User: An aspartate on one strand of this target, a bacterial DUF2604 domain-containing protein, is ringed by arginines in its modelled complex with an antibody Fv. How is that interface put together?

Target: MKQPTETSKKAAGQATGSKNEVTFIIVVNGDPVSVVANLNAPLHTVIGKALAESGNVGQPQENWELKDAAGNVLDASKKIEGLGFAAGTKLFLSLKAGAAG

Starting Fv: VH: QVQLVQSGAEVKKPGSSVKVSCKASGGTFSGVSMSWVRQAPGQGLEWMGRIRPSSGYANYAQKFQGRVTITADKSTSTAYMELSSLRSEDTAVYYCARGSEEGEELLLVFAYWGQGTLVTVSS VL: DIQMTQSPSSVSASVGDRVTITCRASQGILSDVAWYQQTPGKAPKLLIYASDTLDSGVPSRFSGSGSGTDFTLTISSLQPEDFATYYCQQYLSRFRTFGPGTKVDIK

Co-folded model of the target and the binder:
């Protein structure tokens, strides 16, 4: 039996040549998951990956918002590269107000 | 404001199962994860696993994999922990615990705890 | 699993003393450590998260520091109500782990 681990949250994919990946720690309702994303992709690709990795299948992506540690809602249409995130950056994914009721 | 109220103490025989409940009030039930932590007499705290009620997704510490099942009922805002194949070393106080929605980082730590449920396993 | 150790296992101190408790992780955990206080017969209480951030209502005599693998909890002037056991906990992983605890006895 293989134990899942979060130790791979360190800066994977930034080590060699044309590497254009960044690793995030995405917190889904208090549940941290590691997500590797392409710097050339929009930030919303992180949302889809985090929901899949954390077992939130079938939940519409538009019902979720991504926030920084200060609680600021991020514009998920922006390209990741232009946002200046460091590897291992912690972002917070939660249902939008009113989405659950 | 958030309160976690657990079911009462239990006395069990070896080889049986126990199911402890944790009823939440205040805050949202689906906006957080609920963990279970146990403490044997005179010993430290031991994380057993957690559930995210919004999805029903649960993860367990390796030590308990195969013996523990954590579930949640959103309609009653209640989480459950069931431990099977009990042995004397399972005698412990079992706590439910969750984060706080008052800050993003606080979602990751145990800001609220239930009162604890003593489970005694004796032959 | 990320293993957490604590030292000392126990300490006896007088009211007004400075008490320092250390916690070490088996691998880097950034600043993802929390500290809990537990008095006998009670559930643990969150004191500090993110290594150095006091939870609301926690007295300022408590402080935390450290990053990577080495962390400390300091009580600057021990009070009678601080008699308790203190636990560190890593939360970098979804598989949380606690340190073994440090018992603080008041002389």

Expert: That aspartate is D31. HC and LC mark the antibody's heavy and light chains, residues without a prefix belong to the target, and numbering runs sequentially along each chain. None of these antibodies has been made or assayed, so every structure and outcome is a prediction.

D31 forms salt bridges with HC R50, HC R52 and LC R94, while K90 pairs with HC E105 and LC D32. HC L108 lies against V27, G30, P32, K90 and F92. HC S33 and LC R96 hydrogen-bond to the backbones of N29 and G30, respectively.

User: What does the first round, HC R50Y/L107Y/L108R with LC L30Y, do?

Expert: It ranks far worse than the start, and no reliable complex emerges. HC R50Y removes a charge paired with D31, and HC L108R puts a positive charge on a largely nonpolar patch beside K90. Either could be costly. HC L107 and LC L30 only graze the target, but the individual effects cannot be separated.

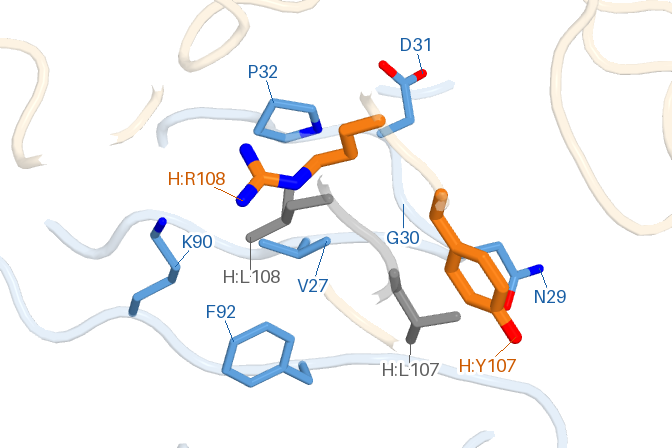
HC L108R and HC L107Y near V27, G30, P32 and K90, with old side chains in gray, new ones in orange and target residues in blue. These views use one predicted model apiece and draw its polar contacts as dashes; the discussion ignores those that don't recur across predictions.

User: What about HC R52H/E104Y?

Expert: The pair is predicted to be tolerated, ranking about level with the start, which remains the current lead. HC H52 trades arginine's salt bridge for hydrogen bonds to D31 and N56. HC Y104 likewise replaces a salt bridge to K67 with a hydrogen bond, and still rests on G71 and F92. Neutral polar contacts can apparently stand in for these charges.

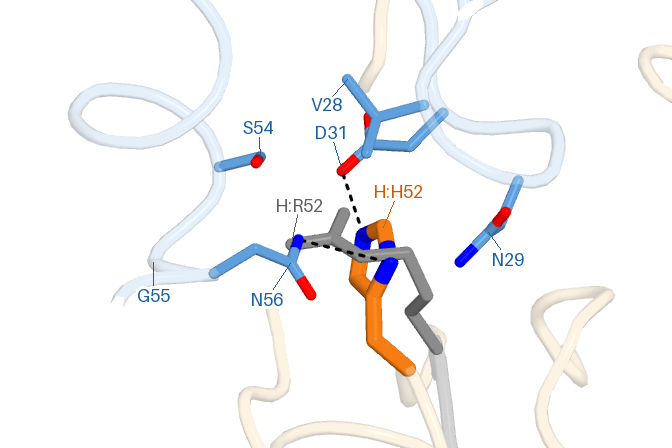
HC R52H beside V28, D31, S54 and N56.

User: And HC V32Y with LC D32Q?

Expert: That is expected to hurt badly, and the model cannot place the antibody with confidence. LC Q32 lacks the charge that pairs with K90, while HC Y32 adds a large ring where valine just brushes N29. Lost attraction and crowding are both plausible causes.

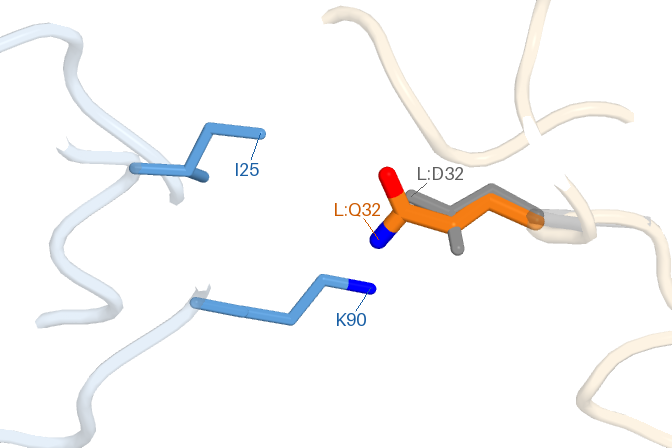
LC D32Q, overlaid on the earlier design's pose, near I25 and K90.

User: How does HC E104Q with LC L30Q fare?

Expert: It comes out ahead in the prediction and becomes the current lead. In CDR-H3, HC Q104 gives up the salt bridge to K67 but stays against A69, G71 and F92. LC Q30 remains peripheral, skimming I25 and now G88. A neutral amide may be easier than a carboxylate to shield from water near F92, though the contacts do not clearly explain the gain.

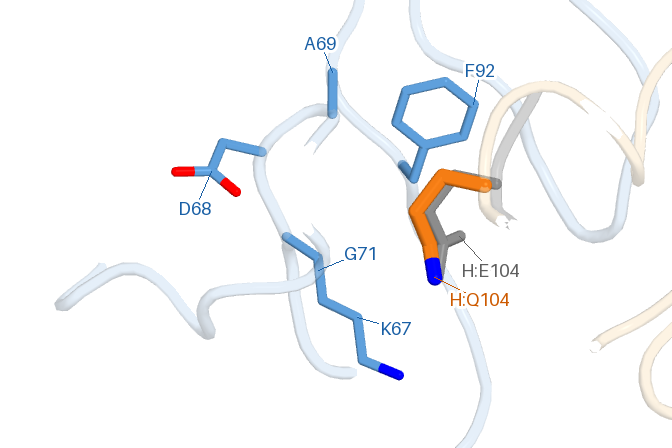
HC E104Q among K67, A69, G71 and F92.

User: What happens with LC R94S/F95P?

Expert: The design falls far behind in the prediction, with no dependable binding mode. In the current lead, LC R94 leans on P32, and LC F95 has no lasting target contact. Proline restricts the backbone and might reshape CDR-L3, but this round isolates neither substitution.

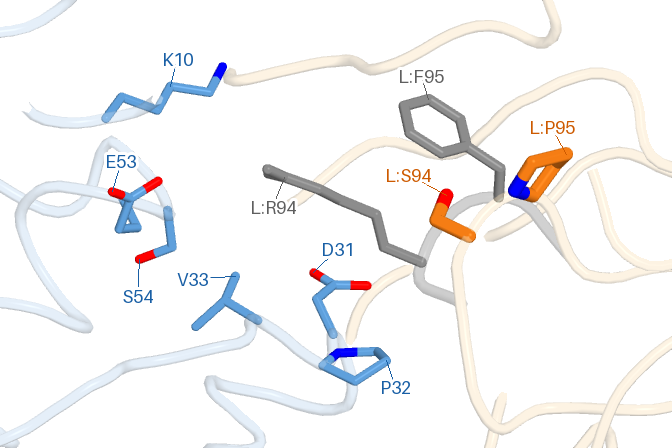
LC R94S/F95P near D31, P32 and V33.

User: Suppose HC L108H is combined with LC L92E/R94M/R96W?

Expert: That is predicted to be very damaging, and the complex is too uncertain to read. A polar ring replaces the HC leucine covering V27 and P32, and LC W96 removes the arginine that hydrogen-bonds to the G30 backbone. LC L92 and LC R94 also border P32, so much of that residue's surroundings changes at once.

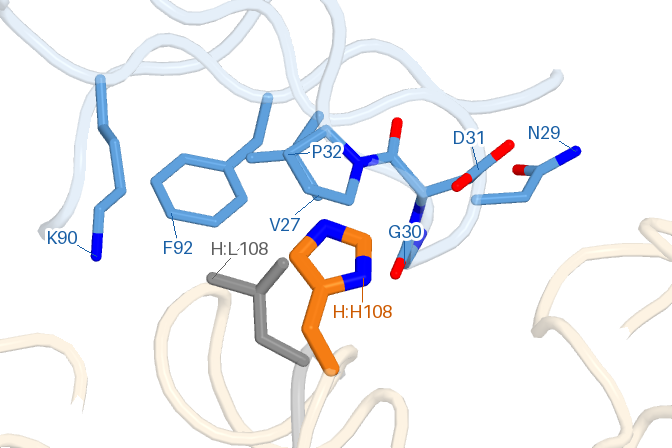
HC L108H, superimposed on the earlier design's pose, with V27, P32, K90 and F92.

User: Where does HC R52I with LC Y91G land?

Expert: It ranks far worse than the current lead. HC I52 touches N29 and D31 but loses arginine's salt bridge to D31 and hydrogen bonding to S54. HC S55 also leaves N56, and new LC hydrogen bonds to the G88 and E53 backbones apparently do not compensate. LC Y91 only skims P32 and K90, yet reducing it to glycine could loosen the neighbouring loops. The cause remains unresolved here.

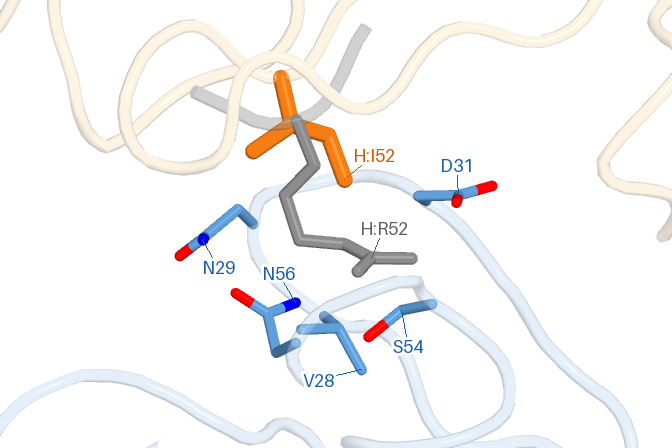
HC R52I alongside N29, D31 and S54.

User: How about HC S55T/N59D/L107Q with LC R94S?

Expert: This set is expected to help, and all of it passes into the current lead. Locally, little changes: HC T55 still meets N56, HC Q107 stays marginal, HC D59 loses a faint contact with D31, and LC S94 still rests on P32.

Elsewhere, D31 gains a salt bridge from LC R96, a hydrogen bond from HC S33 and packing from HC L108, while HC R52 leaves V28 and HC S54 loses its bond to N29. Fuller engagement of D31 may explain the gain. Serine is evidently acceptable at LC 94 here, which casts suspicion on the earlier LC F95P.

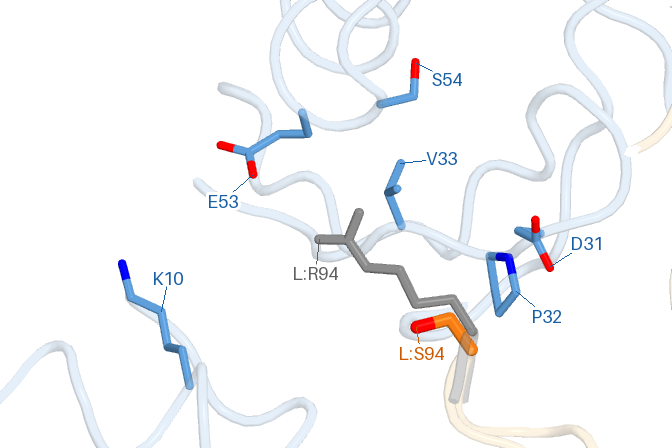
LC R94S with D31, P32 and E53.

User: What is the effect of HC Q104F with LC L92F?

Expert: It ranks about the same and is not carried forward. HC F104 keeps G71 and F92 while exchanging A69 for K67, and LC F92 settles against I25, which leucine only brushes. The antibody shifts, however, and HC L108 loses P32, perhaps cancelling any benefit from the added rings.

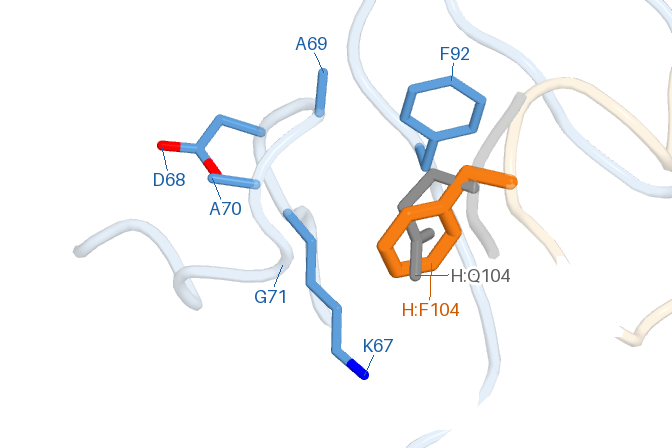
HC Q104F facing K67, A69, G71 and F92.

User: And HC S33R/Q104T with LC Y91L/S93Y?

Expert: Those are expected to hurt severely, leaving no trustworthy complex. Little HC S33 fits close to the N29 backbone and D31, where arginine may have no room. HC T104 also shortens the reach toward F92, and both LC substitutions alter the fringe around P32, so the blame may be shared.

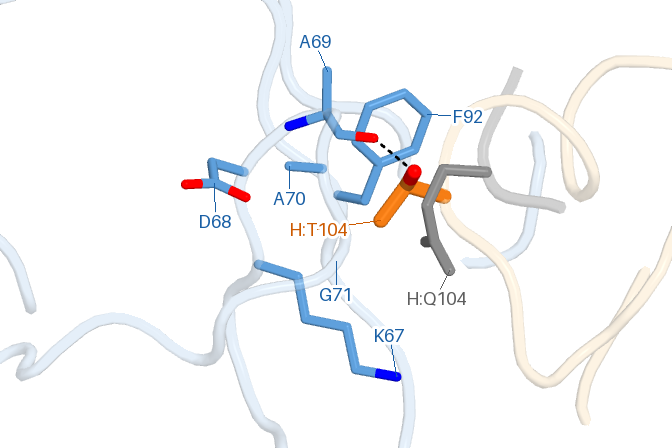
HC Q104T near A69, G71 and F92.

User: What comes of HC L108F with LC Y91H/S93R/S94P?

Expert: It comes out far behind in the prediction, again without a credible placement. Phenylalanine keeps HC 108 nonpolar but may be too bulky for the space among V27, D31, P32 and K90. The LC substitutions all adjoin P32, and the proline could equally be distorting CDR-L3.

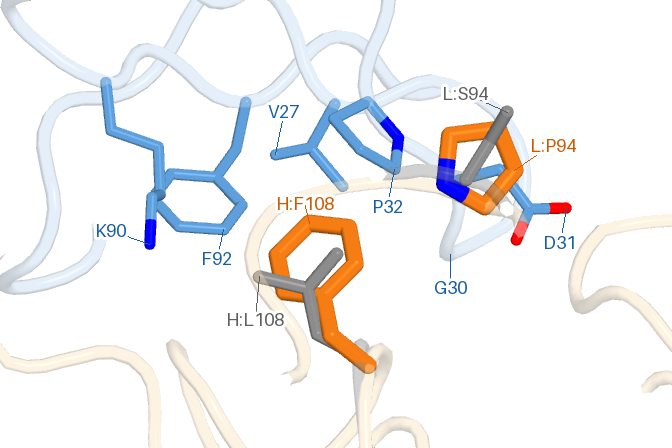
HC L108F and LC S94P, laid over the earlier design's pose, with V27, D31, P32 and K90.

User: What does HC R52I do alone?

Expert: It ranks better and joins the current lead. Isoleucine keeps the contact with N29 but gives up S54 and the salt bridge to D31, and HC T55 leaves N56. Those losses do not explain an improvement. Possibly, with LC R96 now joining HC R50 at D31, another arginine is surplus. The earlier setback with this substitution may reflect LC Y91G or the different surrounding sequence.

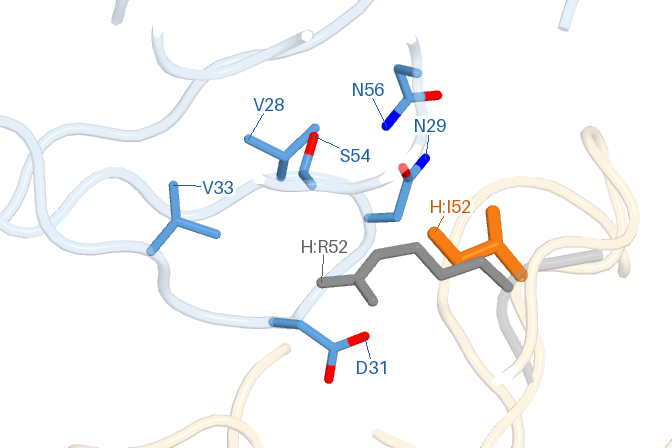
HC R52I next to N29, D31, S54 and N56.

User: And LC S94K?

Expert: It is predicted to be neutral, so the current lead keeps serine. Lysine rests on P32 just as serine does and forms no salt bridge with D31, suggesting that positive charge adds little here.

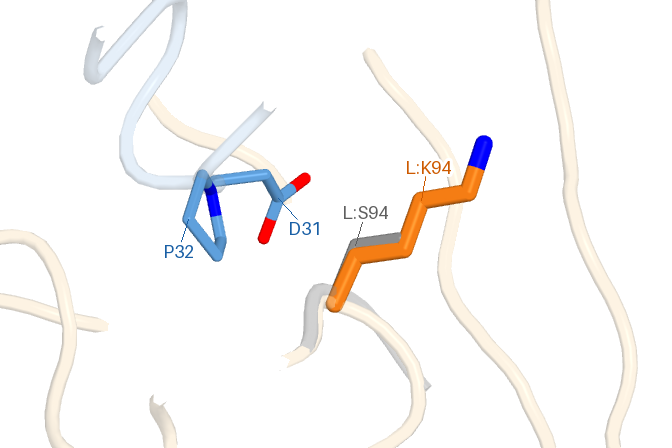
LC S94K beside D31 and P32.

User: How does HC S54L with LC S94V compare?

Expert: The pair is predicted to be advantageous and is carried forward. Where HC S54 merely grazes N29, leucine reaches from CDR-H2 to Q59, W64 and L95. Nearby, HC I52 gains G55, and HC T55 bonds to the G55 backbone and regains N56. LC V94 contacts D31 in place of P32. Covering nonpolar W64 and L95 is an appealing explanation, although the valine may contribute.

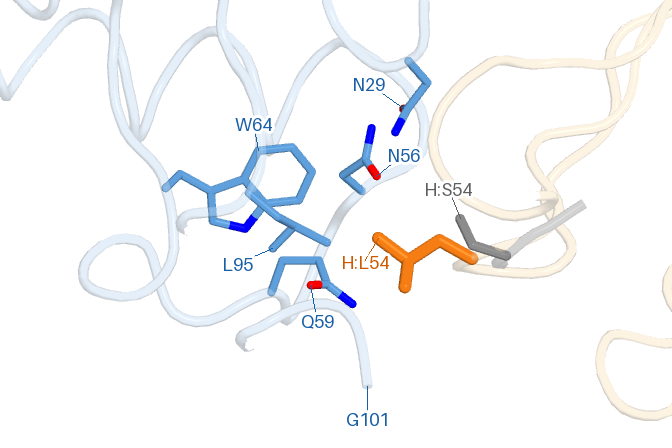
HC S54L with N29, Q59, W64 and L95.

User: What about HC I52T with LC R96P?

Expert: It ranks far worse, and its bound arrangement is uncertain. Proline cannot reproduce the bonds from LC R96 to D31 and the G30 backbone, and it may bend the loop. Threonine also offers less nonpolar surface where HC I52 meets N29 and G55. Either could be responsible.

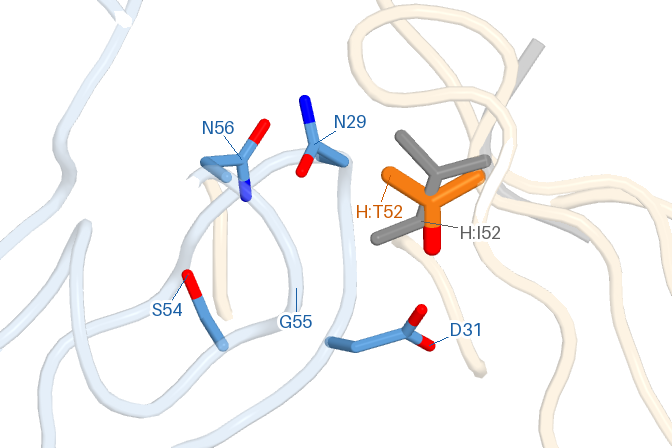
HC I52T, placed on the earlier design's pose, near N29, D31 and G55.

User: Which design is best overall?

Expert: The one carrying HC R52I/S54L/S55T/N59D/E104Q/L107Q and LC L30Q/R94V. It ranks far better than the start, with a confidently predicted interface.

Its sequence: VH: QVQLVQSGAEVKKPGSSVKVSCKASGGTFSGVSMSWVRQAPGQGLEWMGRIIPLTGYADYAQKFQGRVTITADKSTSTAYMELSSLRSEDTAVYYCARGSEEGQELQLVFAYWGQGTLVTVSS VL: DIQMTQSPSSVSASVGDRVTITCRASQGIQSDVAWYQQTPGKAPKLLIYASDTLDSGVPSRFSGSGSGTDFTLTISSLQPEDFATYYCQQYLSVFRTFGPGTKVDIK

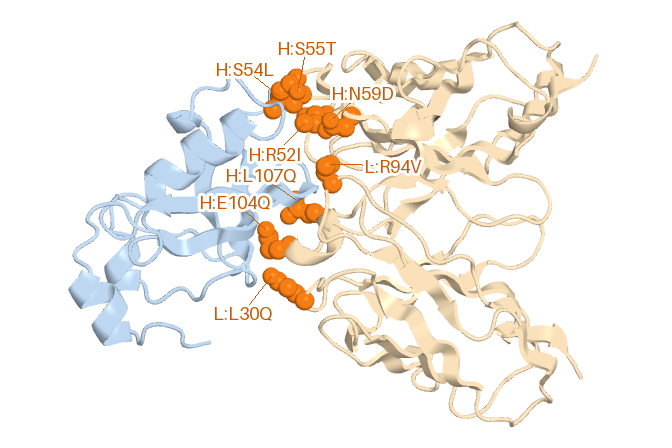
The whole final complex, with the target in pale blue, the antibody in pale orange and side chains that differ from the start as orange spheres.

User: So what does this target want from a binder?

Expert: The predictions favor arginines at HC 50 and LC 96 for D31, acidic residues at HC 105 and LC 32 for K90, a small serine at HC 33 by N29, and leucine at HC 108 over V27 and P32. Support for these comes from contacts and combined substitutions, since none is varied alone.

They also favor aliphatic side chains in CDR-H2, at HC 54 toward W64 and L95, and at HC 52 once D31 has other partners. HC 104 accepts a neutral amide or an aromatic ring against F92, and LC 94 needs no charge.

The changes to avoid, each seen only alongside others, are prolines in CDR-L3, glycine at LC 91, bulk at HC 33, charged or aromatic replacements at HC 108, and loss of the charges at HC 50, LC 32 or LC 96.